Nanobody design against ribosomal protein eL20

The target is large ribosomal subunit protein eL20 from Candidatus Hadarchaeia, possibly a single domain of it.

Target sequence: MQIYRISGWFKQGLFKQKFRREVVALSKEQALERVYSLLGSRHGISRNRIHIEEVVEINPEEVTDPRVLAMLE

Starting nanobody, numbered sequentially along the chain: QVKLEESGGGLVQAGRSLRLSCAASEHFSRIAIMGWFRQAPGKERESVAVIFLKIGSTSYADSVKGRFTISRDNAKKTLYLQMNSLKPEDTAVYYCAAIVKGPRLYYSWGQGTQVTVSS

Predicted starting complex, target first:
Amino acid sequence: MQIYRISGWFKQGLFKQKFRREVVALSKEQALERVYSLLGSRHGISRNRIHIEEVVEINPEEVTDPRVLAMLE
Amino acid sequence: QVKLEESGGGLVQAGRSLRLSCAASEHFSRIAIMGWFRQAPGKERESVAVIFLKIGSTSYADSVKGRFTISRDNAKKTLYLQMNSLKPEDTAVYYCAAIVKGPRLYYSWGQGTQVTVSS
Repeated sequence: MQIYRISGWFKQGLFKQKFRREVVALSKEQALERVYSLLGSRHGISRNRIHIEEVVEINPEEVTDPRVLAMLE
Repeated sequence: QVKLEESGGGLVQAGRSLRLSCAASEHFSRIAIMGWFRQAPGKERESVAVIFLKIGSTSYADSVKGRFTISRDNAKKTLYLQMNSLKPEDTAVYYCAAIVKGPRLYYSWGQGTQVTVSS
């Protein structure tokens, strides 16, 4: 169980939409799958239109995403 | 500071079962997430199972799904890993870990317990 910060972008029409998500996962691969699934379900985009720029394991003290913090309280 | 101590490791034949225990020094209300990691010689440490203590949800590595079960006993402040249908590739040092609540979240790690599965 690690905490991953995943950032990147996807095009929606003429605009690049940047994203940054923090997820708790068992592996980097699982973390990526969760982000792809979230973005696909929320924005209706196929995974080949999602561009990952960074995947980094972060320490728990670095967590800022309110959804993750609420899950951990 | 939350401290963790694993026990229950040992030598076991393939196909058999083993249960690991992890005793915490604090009540689970101080802990957000607990889990088990393992590290085989010459390999990177990998997550095996995790439990989100507030909601009770669990997740497992694909390699152990259907064979391993994570559980807890709040009163005993103890986390368990039930390992069934053990395989030689499950041989590793198993670590208990927690993400502890506070003004800042932090990891706490146990010292590890050896599990050796012979064919």

All structures and binding effects described here are inferred by computation, and none has been measured.

Trial 1 makes the swaps K54T+S59P in the binder's CDR2 and is computed to be unfavorable. In the incumbent, the best design so far, K54 only grazes the target's A70, M71 and E73, and S59 grazes its L26 and Q30. The variant has no reliable placement. Such light contacts explain little, though proline may strain the binder's backbone.

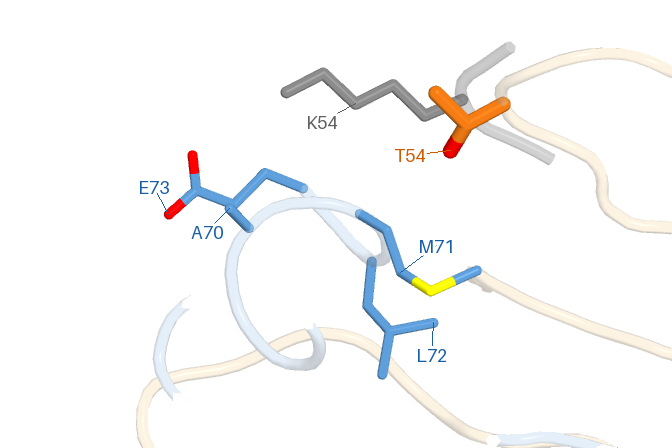
K54T beside target A70, M71, L72 and E73, with the old side chain gray, the new one orange and target residues blue. Here and below, any dashes link polar atoms that lie close in one sampled model; the text counts only contacts that most of the models share.

Trial 2, A98Y+I99W in CDR3, is also computed to be unfavorable. The binder's I99 sits against a nonpolar patch formed by target M1, I3 and P60, while A98 just reaches M1. With the swaps, no convincing complex is predicted. Adjacent aromatic rings may be too bulky here, but their effects cannot be separated.

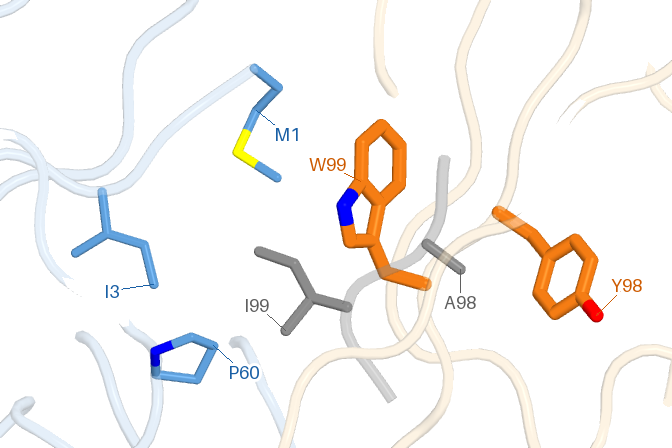
A98Y+I99W with target M1, I3 and P60.

For trial 3, K54Q+L105W, the computed effect is unfavorable. K54 is peripheral, but L105 in CDR3 rests on target P60 and L72 and shares a backbone hydrogen bond with target E61. The variant's position is uncertain. Tryptophan could displace this stretch of loop, although the glutamine may contribute too.

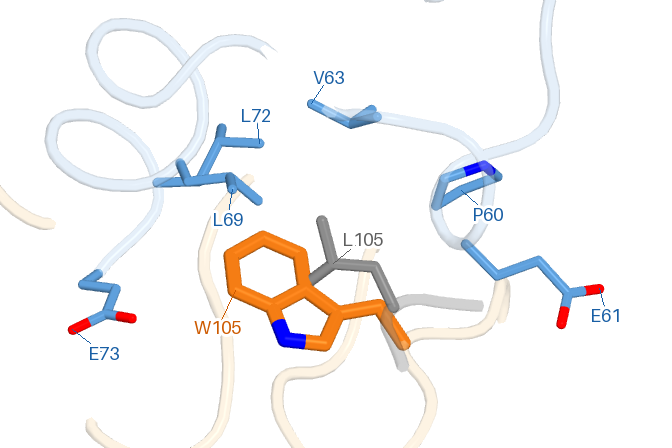
L105W with target P60, E61, V63, L69, L72 and E73.

Trial 4 combines I33L in CDR1 with L105F+Y107D in CDR3, and is computed to be unfavorable. Besides L105, this alters I33, which contacts target M1, V24 and L72, and Y107, which covers target M1 and P60 and hydrogen-bonds to the M1 backbone. No dependable pose remains. Putting a small, charged aspartate against nonpolar groups is one plausible cost.

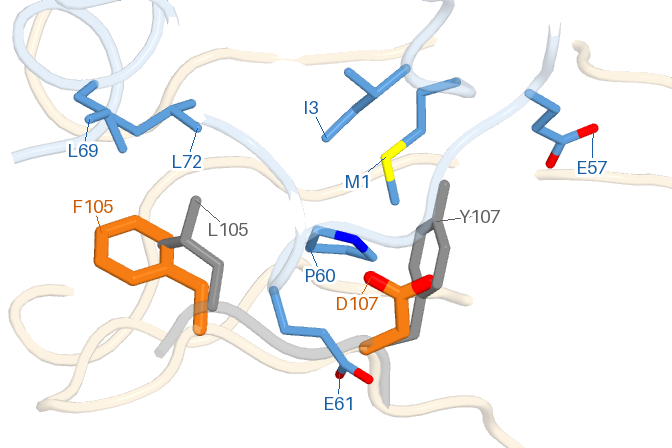
L105F+Y107D laid onto the incumbent's pose, with target M1, I3, E57, P60, E61, L69 and L72.

L105F+Y107L, in trial 5, is likewise computed to be unfavorable, and the binder again fails to settle on the target. Leucine keeps position 107 nonpolar but lacks the flat ring and hydroxyl of tyrosine. Aspartate's charge therefore cannot explain both results, and L105F, present in both, is also a suspect.

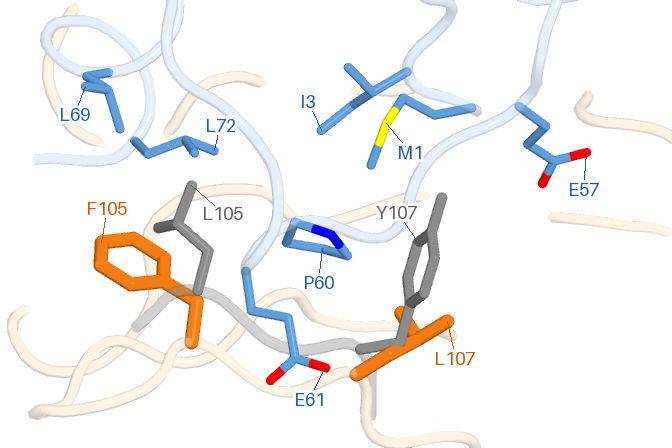
L105F+Y107L with target M1, I3, E57, P60, E61, L69 and L72.

Trial 6 tests F52D alone, a CDR2 swap computed to be unfavorable. The incumbent's F52 lies against target V24 and M71, and the variant cannot be placed with confidence. Aspartate offers little nonpolar surface and would gain no charged partner in either residue, which suggests that this position needs a hydrophobic side chain.

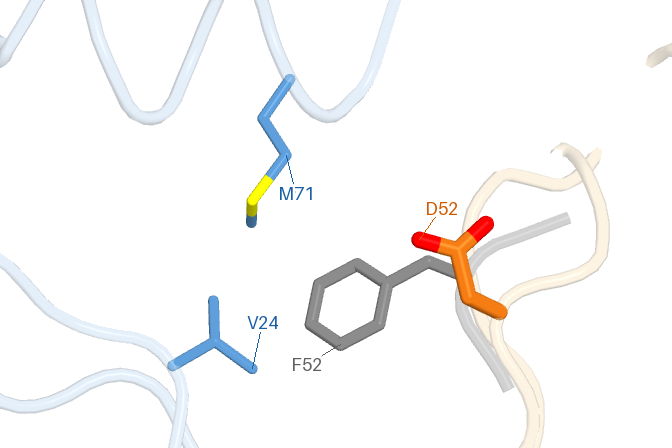
F52D with target V24 and M71.

Trial 7, V50F+K54Y+R104T, is computed to be favorable. In CDR2, V50 reached target M1 and L26, and F50 extends that contact to V24 and A25. Y54 leans on target E73, which lysine only brushed, while T104 in CDR3 contacts target E61 as arginine did. Elsewhere, binder F52 gains target L72, framework S47 loses its hydrogen bond to target Q2, and binder K101 leaves E73. Fuller coverage by the ring at 50 is a reasonable explanation, but no swap is isolated. All three pass into the new incumbent.

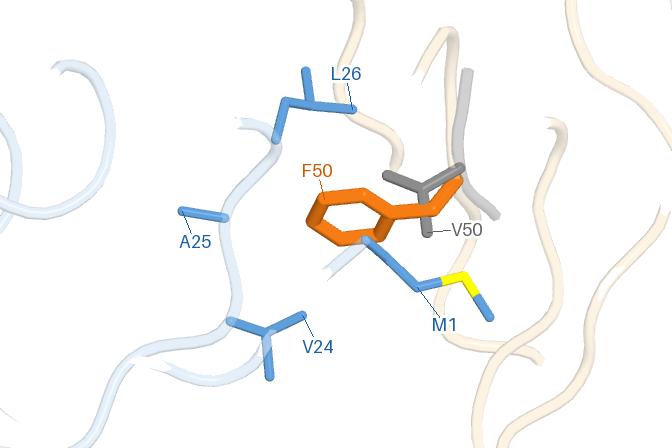
V50F with target M1, V24, A25 and L26.

In trial 8, G35F+F52I+L105P is computed to be strongly unfavorable, leaving no credible pose. The incumbent's G35, in CDR1, lies just within reach of target M1, where a ring may not fit. F52 spans target V24, M71 and L72, and L105 contacts target P60, V63 and L72 while bonding to the E61 backbone. Proline restricts the loop and has no amide hydrogen to donate. Any of these swaps could be responsible.

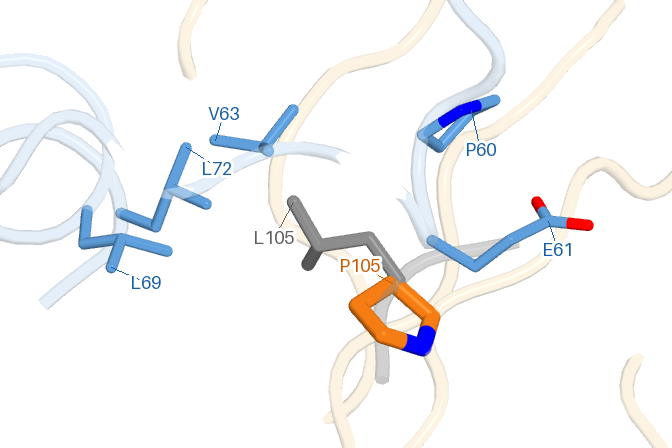
L105P laid onto the incumbent's pose, with target P60, E61, V63, L69 and L72.

The single swap L105R in trial 9 is computed to be favorable and is carried forward. Arginine keeps leucine's contacts with target P60 and L72, gives up V63, and hydrogen-bonds to the backbone of both P60 and E61. Its long stem can apparently serve as nonpolar packing while its tip donates to backbone oxygens. The contacts around it shift as well: binder K101 now rests on target L72 and binder G102 forms a backbone hydrogen bond with it, while I33 and F52 lose L72, and Y54 loses target E73.

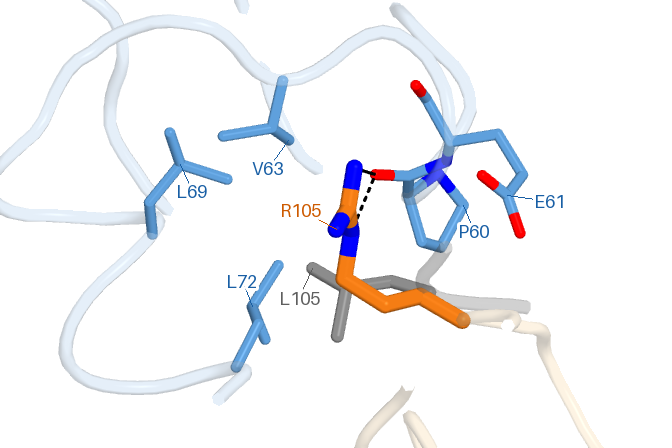
L105R with target P60, E61, V63, L69 and L72.

Trial 10 introduces P103V in CDR3 and is computed to be highly unfavorable. P103 has no steady contact with the target, yet the variant lacks a well-defined binding position. Contacts do not explain this. The proline may hold the loop in a shape that presents the binder's G102 and R105 to the target.

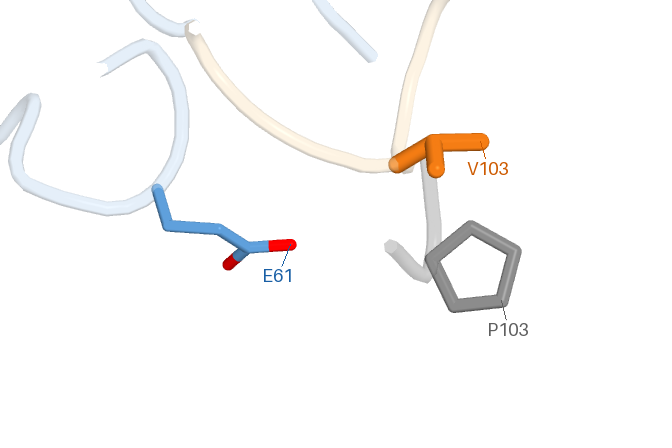
P103V laid onto the incumbent's pose, near target E61.

With T104R+R105F, trial 11 is computed to be strongly unfavorable. T104 only skirted target E61, whereas R104 lies against it and forms a salt bridge. F105 keeps target P60 and L72 and a backbone bond to E61, but loses the hydrogen bond to P60. Binder I33 regains L72 as K101 and G102 let go of it. The new charge pair evidently does not offset what the swaps cost together.

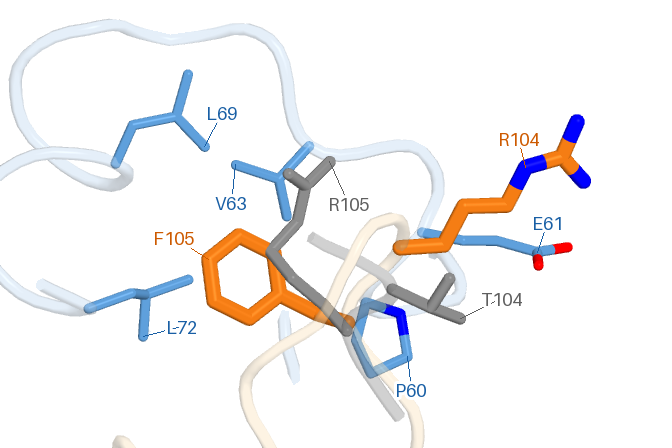
T104R+R105F with target P60, E61, V63, L69 and L72.

Trial 12 pairs S59W in CDR2 with A97F in CDR3, and the computed result is unfavorable by a wide margin. By now S59 contacts target L26 and hydrogen-bonds to target Q30, while A97 sits at the edge of target M1. No trustworthy complex emerges. Both swaps replace a small side chain with a large ring, so crowding at either site is possible.

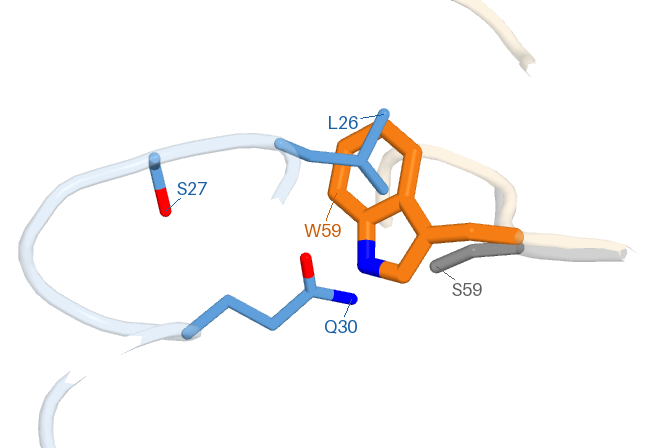
S59W laid onto the incumbent's pose, with target L26, S27 and Q30.

R105F on its own, in trial 13, is computed to be unfavorable. The ring contacts target P60, L69 and L72 and the backbone bond to E61 persists, so phenylalanine can fit. Binder I33 also picks up L72, and T104 closes on E61. However, the hydrogen bond to P60 goes, as does the hold of binder K101 and G102 on L72, and those interactions seem to outweigh the added packing. The penalty is smaller than in trial 11, implying that T104R adds a cost there despite its salt bridge.

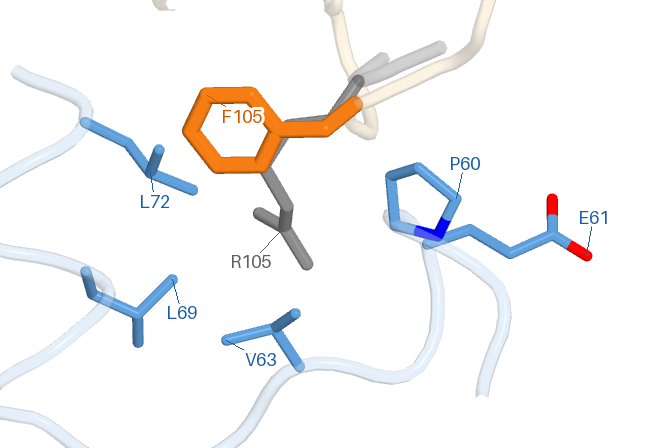
R105F with target P60, E61, V63, L69 and L72.

Trial 14, F50H+F52L, is computed to be favorable, and both swaps join the incumbent. H50 keeps a ring against target M1, A25 and L26 and adds a hydrogen bond to the M1 backbone. L52 stays on target M71, and both positions release V24. In the binder's framework, F37 gains contact with target Q2 and S47 recovers its hydrogen bond to it. Binder A97 settles against M1, while S59 loses its bond to target Q30. A ring that also bonds may suit the exposed end of the target chain, though the smaller leucine could share the credit.

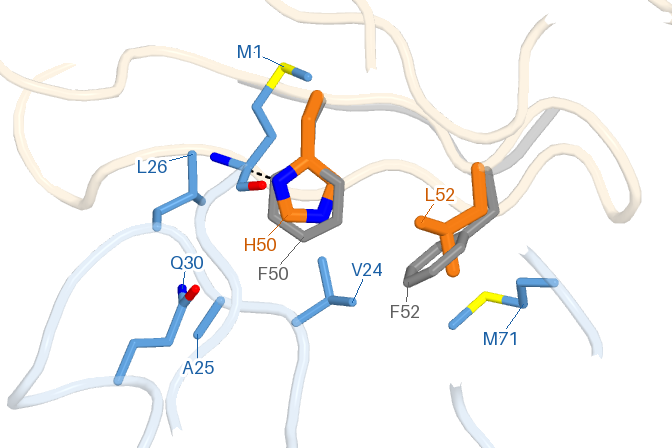
F50H+F52L with target M1, V24, A25, L26, Q30 and M71.

In trial 15, I99T is computed to be very unfavorable. I99 still occupies the patch of target M1, I3 and P60, and with threonine the predicted binding mode becomes unreliable. Threonine branches like isoleucine but is shorter and polar, so it probably underfills the patch and brings a hydroxyl into nonpolar surroundings.

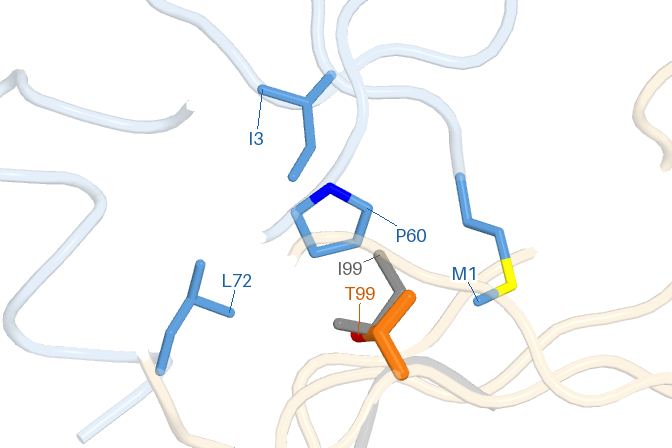
I99T laid onto the incumbent's pose, with target M1, I3, P60 and L72.

Trial 16 combines I33L+T104R+Y107W and is computed to be strongly unfavorable. In the incumbent, I33 contacts target M1 and V24, T104 is marginally in touch with target E61, and Y107 covers M1 and P60. The variant's placement is too uncertain to read new contacts from. Reshaping side chains on either side of M1 may spoil the fit, but this trial cannot apportion the loss.

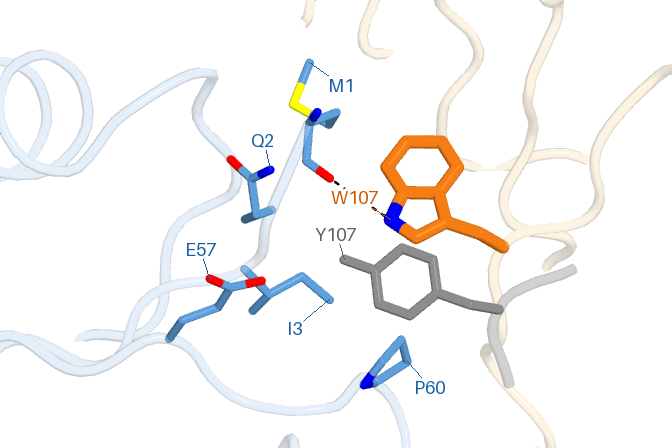
Y107W with target M1, Q2, I3, E57 and P60.

Trial 17 isolates Y107W, which is computed to be strongly unfavorable and again yields no secure pose. This swap could thus account for trial 16 without help from the others. Y107 no longer shows its original hydrogen bond to target M1, so the likelier problem is shape: tryptophan's larger ring system may not lie across M1 and P60 as tyrosine does.

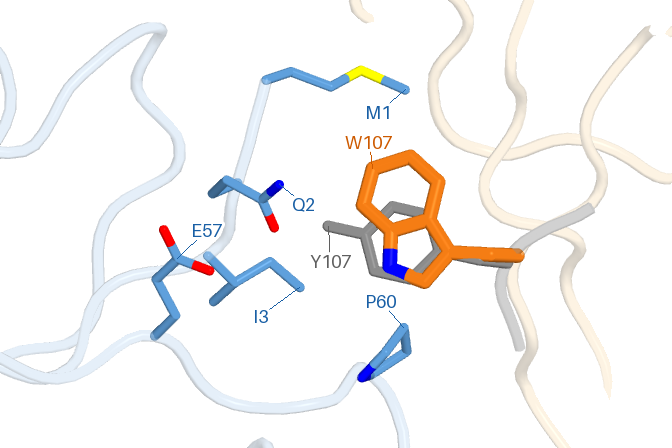
Y107W with target M1, Q2, I3, E57 and P60.

The best design is the incumbent from trial 14, which differs from the start by V50H+F52L+K54Y+R104T+L105R. Its modelled interface is confident, and its predicted binding is far more favorable than that of the starting nanobody.

Best design: QVKLEESGGGLVQAGRSLRLSCAASEHFSRIAIMGWFRQAPGKERESVAHILLYIGSTSYADSVKGRFTISRDNAKKTLYLQMNSLKPEDTAVYYCAAIVKGPTRYYSWGQGTQVTVSS

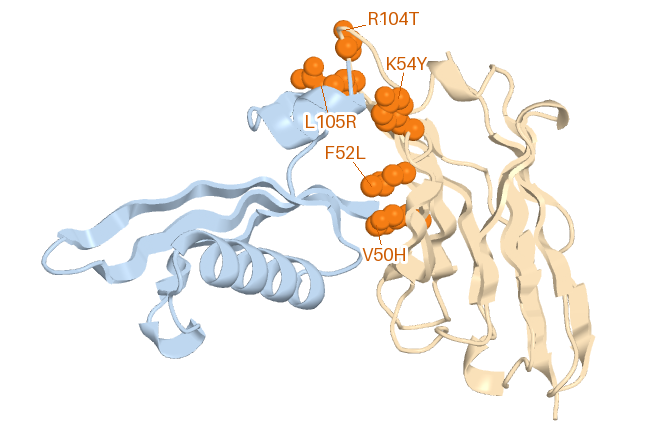
The whole final complex, with the target pale blue, the binder pale orange and side chains that differ from the start as orange spheres.

The predictions favor a binder that closely surrounds the target's M1. Binder I33, F37, H50, A97, I99 and Y107 supply the packing, and S47 and H50 hydrogen-bond to its backbone, with S47 also bonding to target Q2. The best-supported choices are isoleucine at 99, against target M1, I3 and P60, and tyrosine at 107. Position 50 appears to suit a ring reaching target A25 and L26, and position 52 a hydrophobic side chain against target M71, although the preferred histidine and leucine were only tested together.

Around target P60, E61 and L72, the predictions favor arginine at binder position 105, combining nonpolar contact with hydrogen bonds to the target backbone. Binder A32, K101 and G102 hold L72, and P103 is worth keeping despite its lack of steady contact. Y54 and T104 arrived in a favorable combination, but neither is a firm contact in the best design.

The predictions argue directly against aspartate at binder position 52, threonine at 99, valine at 103, phenylalanine in place of R105 and tryptophan at 107. Restoring arginine at 104 for a salt bridge to target E61 is disfavored alongside F105. Large rings at binder positions 35, 59, 97, 98 and 99 appear only in unfavorable combinations, so they warrant caution, though their individual effects are unknown.